Interviewer: Which surface does this 80-residue minibinder cover on its target, a HigA2-like helix-turn-helix domain-containing protein from Alphaproteobacteria?

Here is the target: MSNIDFEESSGNVFEDLGFDSVTADRLTHKAELVGVLHRLQQERDLSQVAFSRLVGIPQPRLSKLYSGKIAGMSTDKLLDAIAKLGGHVTIRVEPHPAPAVAGRVEMELA

And here is the starting binder: MMEKIELAKRMLRELADPKLPDRDAFELGERLYRLVKELRRMVDASGDPDAAQEVTDDIVIWMLLLMKRKREVAEREAAQ

Modelled complex:
């Protein structure tokens, strides 16, 4: 019955696996951005080679990202790739009223 | 432990099949998530860092496959 709604879940699958919150958020953001890149490649019906040239990510690295090996890729490079495709990324920072409480970084995909 | 690692990979391949009905895919995704969590604990106890990384990679693939399926479902519903 229930659909898995990992995009709206307060739970982080990497935290469930034992990563600390900072690392878990970073892994989640990278995986989500890689998913966006994969979608954009398919929507444009581009070979992996042509797509790698367009976004400036070497083909072997792109292949590794799609096979789940995301730890070595910087978020900055993923954001740059999205921008090269004409995507827009908006970063919203909300001040936390209680300075002693650690915040979280979330990503919302359109 | 190795048998469960191979089971998880077979389940990932099944989840990737576009012919799998959406409900079955989401049910398979839930089962796979629980297996990978249990497998991660077993692998961590074994002290094998290559196996631990393989399980982490499997979770990333699981996320990518479910994100893709959820997007496709939403697109089909919006097109009606």
């Amino acid at each position: 019955m229930s659909n898995i709604d990992f995009e709206e879940s307060s739970g982080n699958v990497f935290e469930d696996l034992g990563f600390d919150s900072v690392t878990a958020d970073r892994l989640t953001h990278k995986a989500e951005l890689v998913g966006v890149l994969h979608r954009l490649q398919q929507e444009r019906d581009l070979s992996q080679v042509a797509f790698s040239r367009l976004v400036g990510i070497p083909q072997p690295r792109l292949s590794k990202l799609y096979s789940g090996k995301i730890a070595g890729m910087s978020t900055d490079k993923l954001l740059d790739a999205i921008a090269k495709l004409g995507g827009h990324v908006t970063i919203r920072v909300e001040p936390h009223p209680a300075p002693a409480v650690a915040g979280r970084v979330e990503m919302e995909l359109a | 432990m190795m048998e469960k690692i191979e089971l998880a990979k077979r389940m990932l391949r099944e989840l990737a099949d576009p012919k799998l009905p959406d409900r079955d895919a989401f049910e398979l995704g839930e089962r796979l998530y629980r297996l990978v969590k249990e497998l991660r604990r077993m692998v961590d106890a074994s002290g094998d860092p290559d196996a631990a990384q393989e399980v982490t990679d499997d979770i990333v693939i699981w996320m990518l496959l479910l994100m893709k399926r959820k997007r496709e479902v939403a697109e089909r519903e919006a097109a009606q």

Designer: It covers a hydrophobic patch formed by target Val13, Phe14, Leu17, Phe19, Ala31 and Ile70. Around it lie the target's N-terminal Ile4 and Phe6 and charged residues such as Asp16, Arg39 and Lys69. The binder meets this surface with its second and third helices. All structures and outcomes here are computed, so each verdict reflects a model's assessment of the interface and no laboratory measurement.

Interviewer: The first step is E30D, in the binder's second helix. What happens?

Designer: It is predicted to be tolerated, scoring about level with the start. Binder Glu30 lies against target Ile4, while the shorter aspartate meets target Phe6. Keeping the charge and trading one neighbour for another appears to be an even exchange. The starting design remains the current lead.

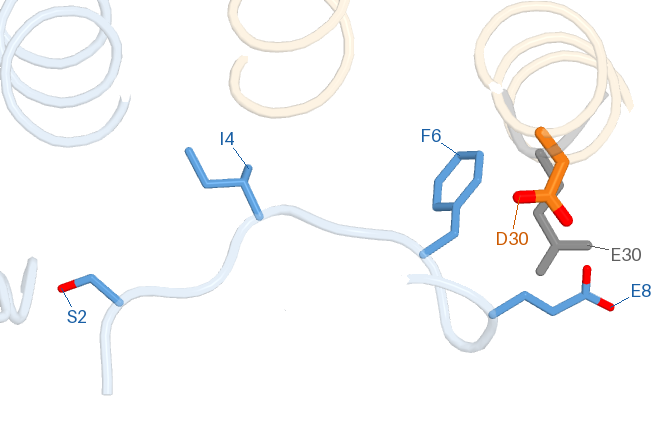
E30D beside target Ser2, Ile4, Phe6 and Glu8, with the old side chain in gray, the new one in orange and target residues in blue. The close-ups each come from a single predicted structure, whose polar contacts are dashed; only those that persist from model to model count as bonds in the text.

Interviewer: What about D57E, in the third helix?

Designer: The predicted effect is neutral, and the substitution is not kept. Binder Asp57 rests against target Gly68 and Lys69 and forms a salt bridge with the lysine. Glutamate does the same, which suggests that the flexible lysine can reach a carboxylate at either length.

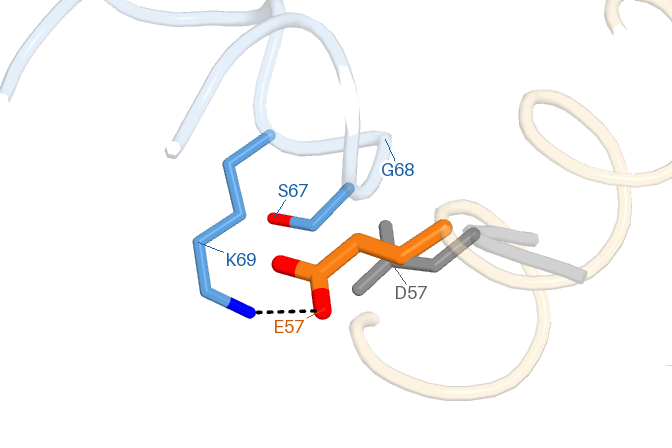
D57E with target Ser67, Gly68 and Lys69.

Interviewer: How does Y33F fare together with K70A?

Designer: The pair scores far below the current lead. Binder Tyr33, in the second helix, contacts target Val13 and Asp16 and hydrogen-bonds to the aspartate, while Lys70, in the third, only grazes target Phe6 and Glu7. The variant gives up a hydroxyl and a long charged side chain, but the model cannot place it reliably, so neither loss can be singled out.

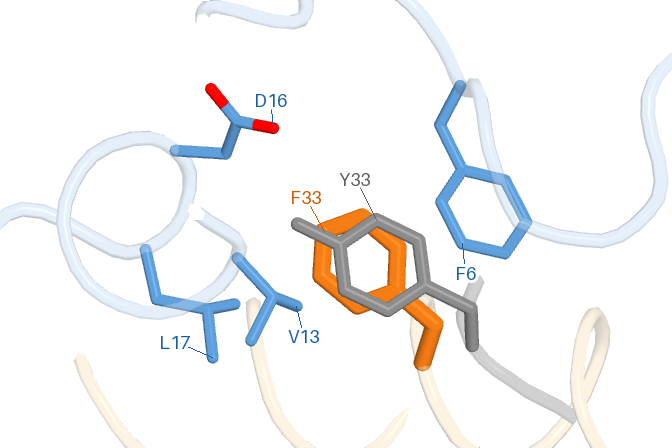
Y33F among target Phe6, Val13, Asp16 and Leu17.

Interviewer: And F26Y with Y33L, both in the second helix?

Designer: That variant is much less likely to bind, by the model. Binder Phe26 just brushes target Ile4, and tyrosine adds a polar group there. Leucine at 33 removes the ring that lies against target Val13 and Asp16. Losing that broad surface may matter, but with two substitutions and no dependable structure, this is a guess.

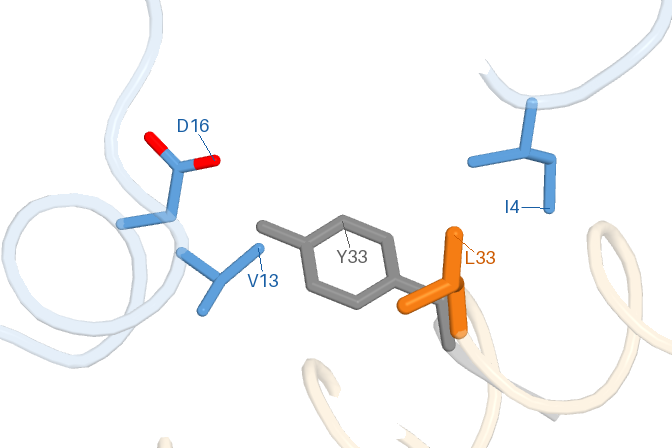
Y33L laid onto the earlier design's pose, with target Ile4, Val13 and Asp16.

Interviewer: What does M63F do, in the third helix?

Designer: It is expected to enhance affinity, and the variant becomes the current lead. Binder Met63 sits against target Val13, Phe14 and Ala31. Phenylalanine keeps those neighbours and also reaches Glu32, so a larger, rigid ring probably fills this hydrophobic site better than flexible methionine.

The surrounding contacts shift as well. Binder Tyr33 now meets target Leu17, binder Thr56 meets target Leu27, and binder Ile59 meets target Phe19. The hydrogen bond from Tyr33 to target Asp16 disappears, which suggests that the interface can do without it.

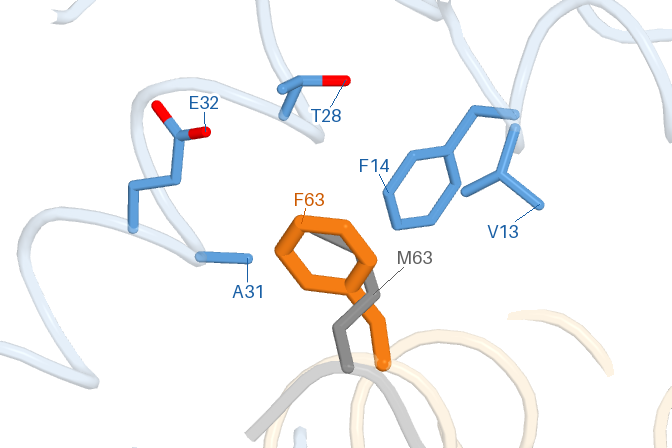
M63F among target Val13, Phe14, Thr28, Ala31 and Glu32.

Interviewer: Further along that helix, what comes of K70R?

Designer: It scores about the same, so lysine stays. Binder Lys70 makes only glancing contact with target Phe6, and arginine settles against target Asn3. The positive charge is preserved, and the new contact at the rim seems to add little.

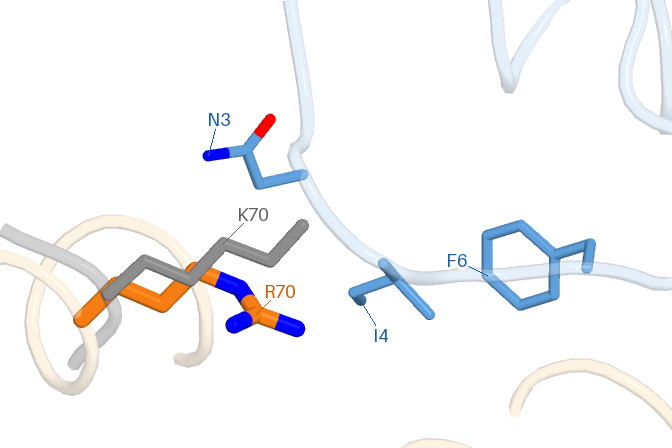
K70R near target Asn3, Ile4 and Phe6.

Interviewer: What is the result of Y33R with V60I?

Designer: The predicted effect is negative. Binder Arg33 forms a salt bridge with target Asp16 but gives up the tyrosine's contacts with Val13 and Leu17. In the third helix, binder Ile60 touches target Phe14, Gly68 and Ile70, just as valine does. A salt bridge may be poor compensation for hydrophobic packing, or the larger isoleucine may crowd its site. This step cannot separate the two.

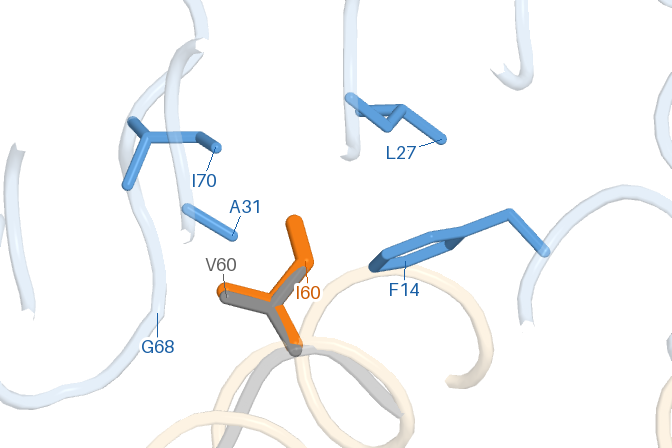
V60I with target Phe14, Leu27, Ala31, Gly68 and Ile70.

Interviewer: How about F26I and R40E, in the second helix?

Designer: Together they are predicted to be severely damaging. In the current lead, binder Phe26 leans on target Ile4, and binder Arg40 lies along target Phe19 while hydrogen-bonding to the backbone of Leu17. Isoleucine removes a ring, and glutamate reverses a charge and cannot donate that hydrogen bond. Either could contribute, but the variant's placement is too uncertain to tell.

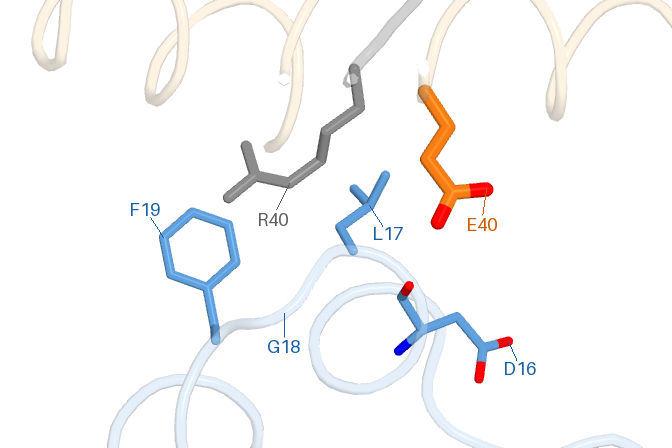
R40E beside target Asp16, Leu17, Gly18 and Phe19.

Interviewer: What happens when V60I comes with R71K?

Designer: The variant scores far below the current lead. Binder Val60 nestles among target Phe14, Gly68 and Ile70, and binder Arg71, later in the same helix, lies against the similarly charged target Arg39. Both substitutions are conservative, yet no trustworthy complex emerges. Isoleucine at 60 is now common to two lower-ranked variants, which hints at limited room without proving it.

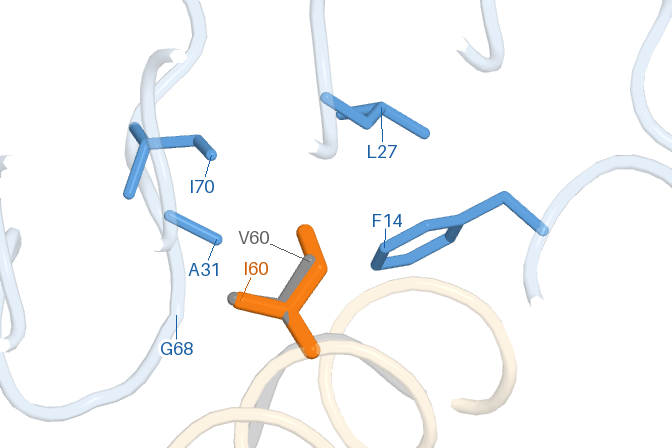
V60I surrounded by target Phe14, Leu27, Ala31, Gly68 and Ile70.

Interviewer: And E54Y with E77D, toward opposite ends of the third helix?

Designer: They are expected to reduce affinity sharply. Binder Glu54 has no consistent contact with the target, and Glu77 only skims target Met1. The model finds no convincing arrangement for the variant, and those sparse contacts do not explain the drop.

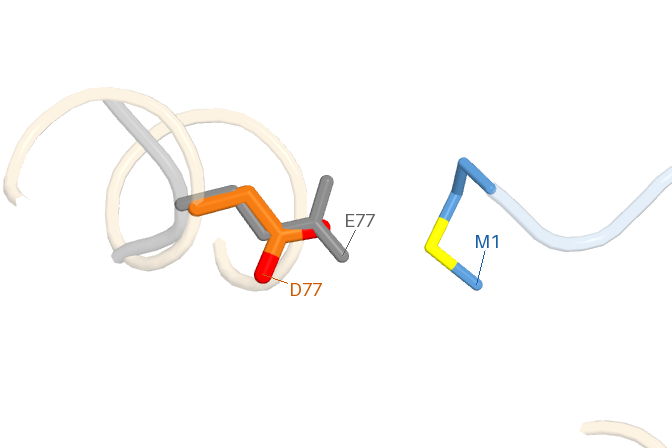
E77D laid onto the earlier design's pose, with target Met1.

Interviewer: What does the model make of I61R, also in the third helix?

Designer: It scores far above the current lead and takes its place. Binder Ile61 simply rests against target Ser67. Arginine keeps that contact and adds a hydrogen bond to the backbone of target Tyr66. A target helix ends here, and such ends tend to leave backbone carbonyls available, so a long, positively charged donor plausibly suits the spot better than a branched hydrocarbon.

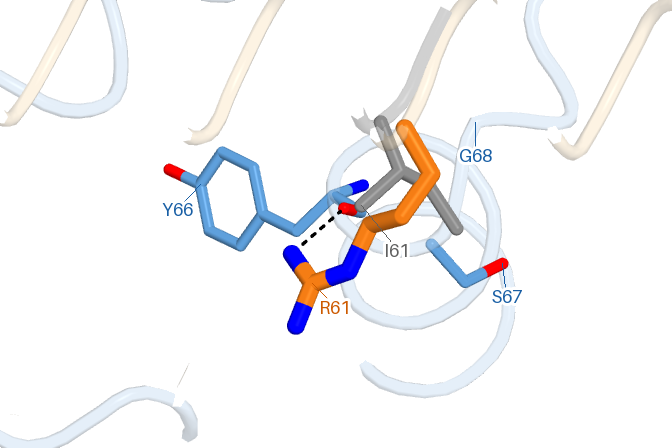
I61R beside target Tyr66, Ser67 and Gly68.

Interviewer: On that background, how do L66F and R71Y fare?

Designer: The design becomes less likely to bind, by the model. Binder Leu66, in the third helix, contacts target Phe6, whereas phenylalanine meets Ile4. Binder Arg71 lies against target Arg39 and at this stage hydrogen-bonds to Gln42. Tyrosine stays against Arg39, removes the pairing of like charges and bonds to target Glu43 instead. That looks reasonable chemically, so the contacts give no clear cause for the decline.

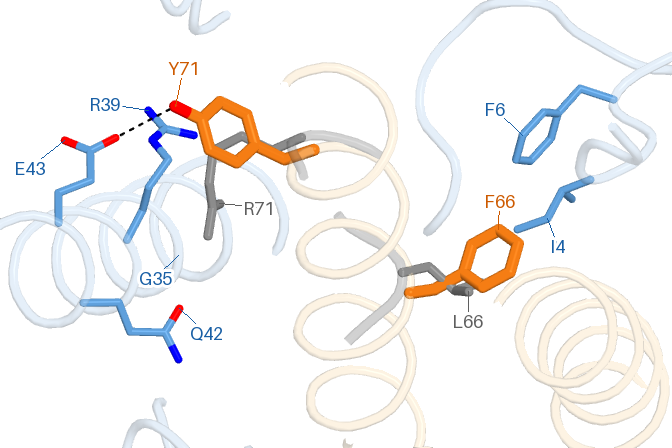
R71Y and L66F with target Ile4, Phe6, Gly35, Arg39, Gln42 and Glu43.

Interviewer: What about R71T alone?

Designer: It is predicted to be tolerated, with no gain, so arginine stays. The short threonine scarcely reaches target Arg39 and loses the hydrogen bond to target Gln42, but it also removes a positive charge from beside another. These effects may cancel, or the position may contribute little.

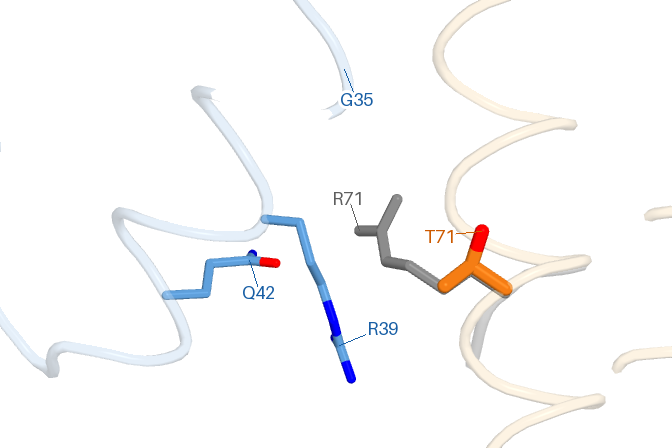
R71T near target Gly35, Arg39 and Gln42.

Interviewer: And next door, E72D?

Designer: Predicted affinity is essentially unchanged, and the current lead stands. Neither glutamate nor aspartate at binder position 72 holds a lasting contact with the target. Elsewhere, binder Phe26 comes against target Ile4, without evident benefit.

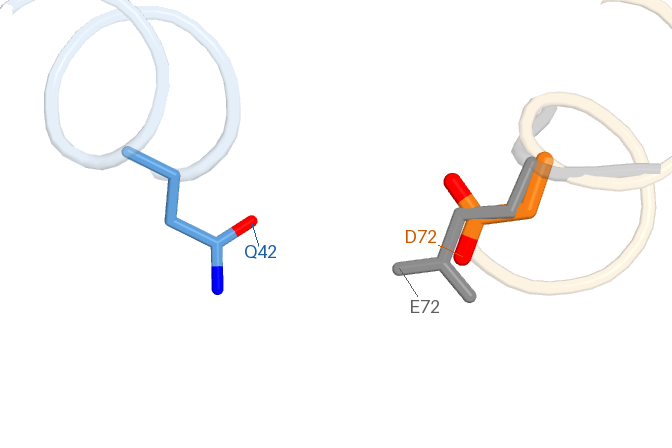
E72D with target Gln42.

Interviewer: What follows from L66I?

Designer: It scores level with the current lead and is not carried forward. Binder Leu66 touches target Phe6, while isoleucine, which branches closer to the backbone, has no regular partner on the target. That particular contact therefore seems dispensable.

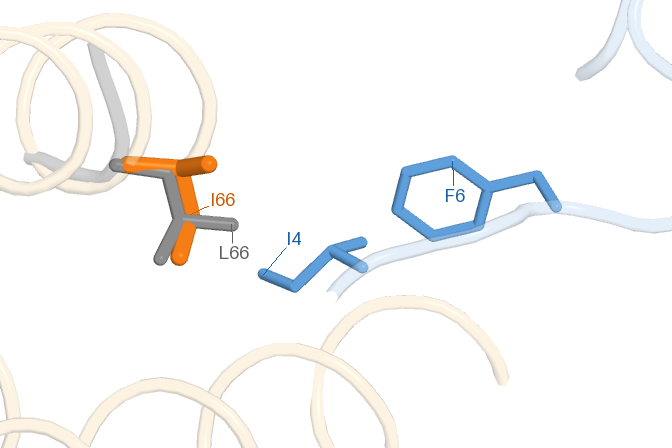
L66I near target Ile4 and Phe6.

Interviewer: How does K37W do alongside W62Y?

Designer: The pair is expected to reduce affinity. In the second helix, binder Trp37 contacts target Leu17, as lysine does. In the third, binder Trp62 spans target Phe6 and Val13, but the smaller tyrosine retains only Phe6.

Some contacts are gained: binder Phe26 meets target Ile4, binder Val36 meets target Leu17, and binder Arg41 hydrogen-bonds to that leucine's backbone. Poorer coverage of Val13 may outweigh them, though the bulky tryptophan at 37 could also be responsible.

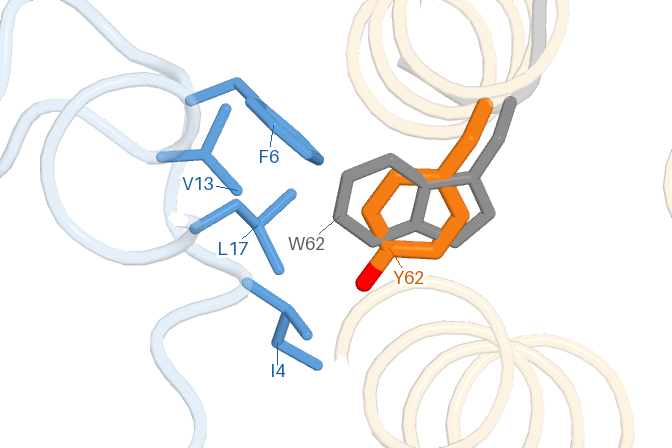
W62Y among target Ile4, Phe6, Val13 and Leu17.

Interviewer: What about Y33F with D44K, both in the second helix?

Designer: The combination is predicted to be advantageous, and both substitutions join the current lead. Binder Tyr33 contacts target Val13 and Leu17, and phenylalanine adds Phe6 and Asp16 to these. Since the tyrosine no longer hydrogen-bonds to Asp16, shedding its hydroxyl may let the ring sit more snugly. Binder Asp44 has no stable target contact and Lys44 only grazes target Gly18, though the charge reversal could act at a distance.

Neither substitution can take the credit alone. Y33F also appears in the much poorer variant with K70A, so its partner or the background evidently matters.

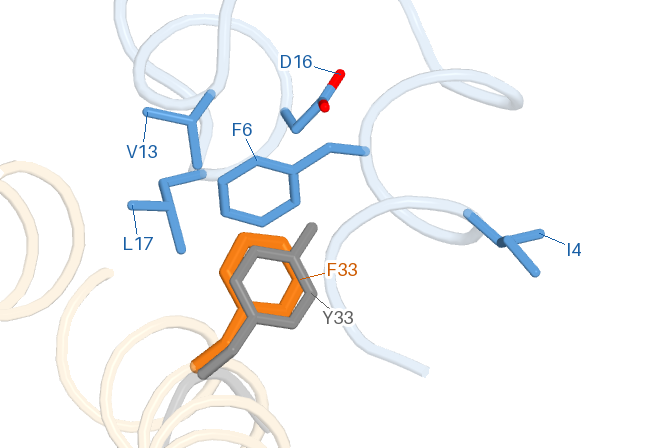
Y33F with target Ile4, Phe6, Val13, Asp16 and Leu17.

Interviewer: What does I59P do, in the third helix?

Designer: The predicted effect is strongly negative. Proline touches target Phe14, Leu17 and Phe19, as binder Ile59 does, and binder Arg40 gains a hydrogen bond to the backbone of Leu17. However, binder Thr56 loses target Phe19 and Leu27, and binder Phe33 loses target Val13. Proline lacks the amide hydrogen needed for helical bonding, so it probably distorts the helix and unsettles the packing nearby.

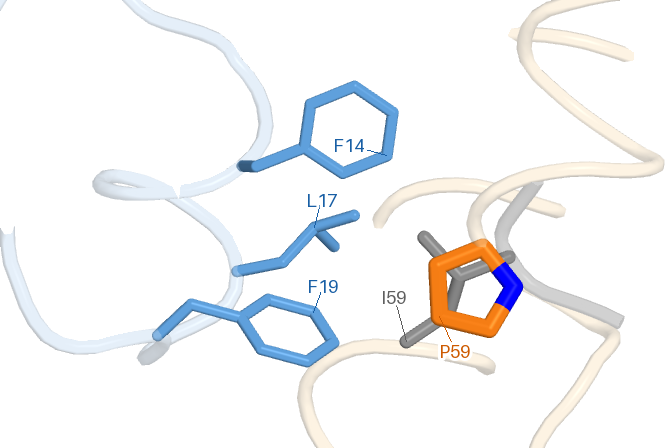
I59P beside target Phe14, Leu17 and Phe19.

Interviewer: And E30L with K37I, in the second helix?

Designer: That variant scores below the current lead. Binder Glu30 lightly touches target Asp5, and leucine makes a similarly faint contact with target Phe6. Binder Ile37 meets target Leu17, as lysine already does. Two charged, helix-friendly residues become hydrophobic with little new packing in return, which may be the cost, although the contacts do not settle it.

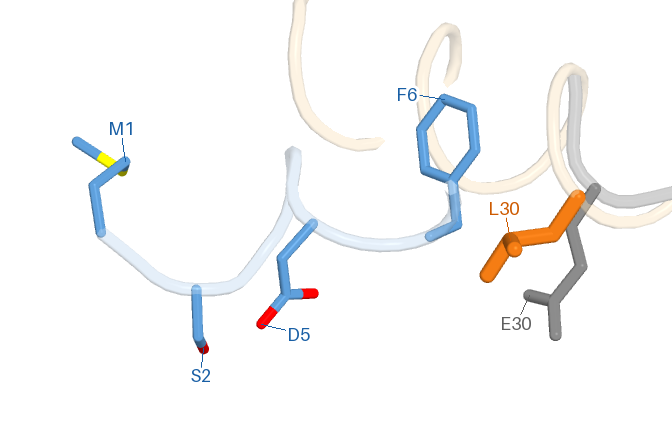
E30L near target Met1, Ser2, Asp5 and Phe6.

Interviewer: Which design ranks highest overall?

Designer: The one carrying M63F, I61R, Y33F and D44K. It scores far above the start, and its interface is predicted with confidence.

Its sequence is: MMEKIELAKRMLRELADPKLPDRDAFELGERLFRLVKELRRMVKASGDPDAAQEVTDDIVRWFLLLMKRKREVAEREAAQ

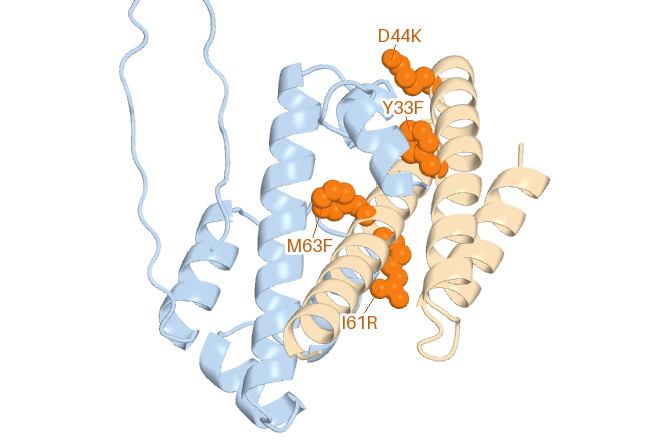
The whole final complex, with the target in pale blue, the binder in pale orange and the side chains that differ from the start as orange spheres.

Interviewer: What does this target want from a binder, then?

Designer: The predictions favor broad hydrophobic coverage of target Val13, Phe14, Leu17 and Phe19, with polar partners at the edge. The clearest evidence is for phenylalanine at binder position 63, on that patch, and arginine at 61, donating a hydrogen bond to the backbone of target Tyr66. Binder Phe33, Ile59, Val60 and Trp62 fill out the core, with Arg40 alongside target Phe19. Support for a ring at 33, valine at 60, tryptophan at 62 and positive charges at 40 and 44 is less direct, because it comes from paired substitutions.

At the margins, either acidic residue at binder position 57 pairs with target Lys69, and positions 30, 66, 70, 71 and 72 each accept a single substitution with little predicted effect. The predictions argue against proline at 59 and, more tentatively, against leucine or arginine at 33, extra bulk at 60, a smaller ring at 62, and replacing charged residues with hydrophobic ones that find nothing more to cover.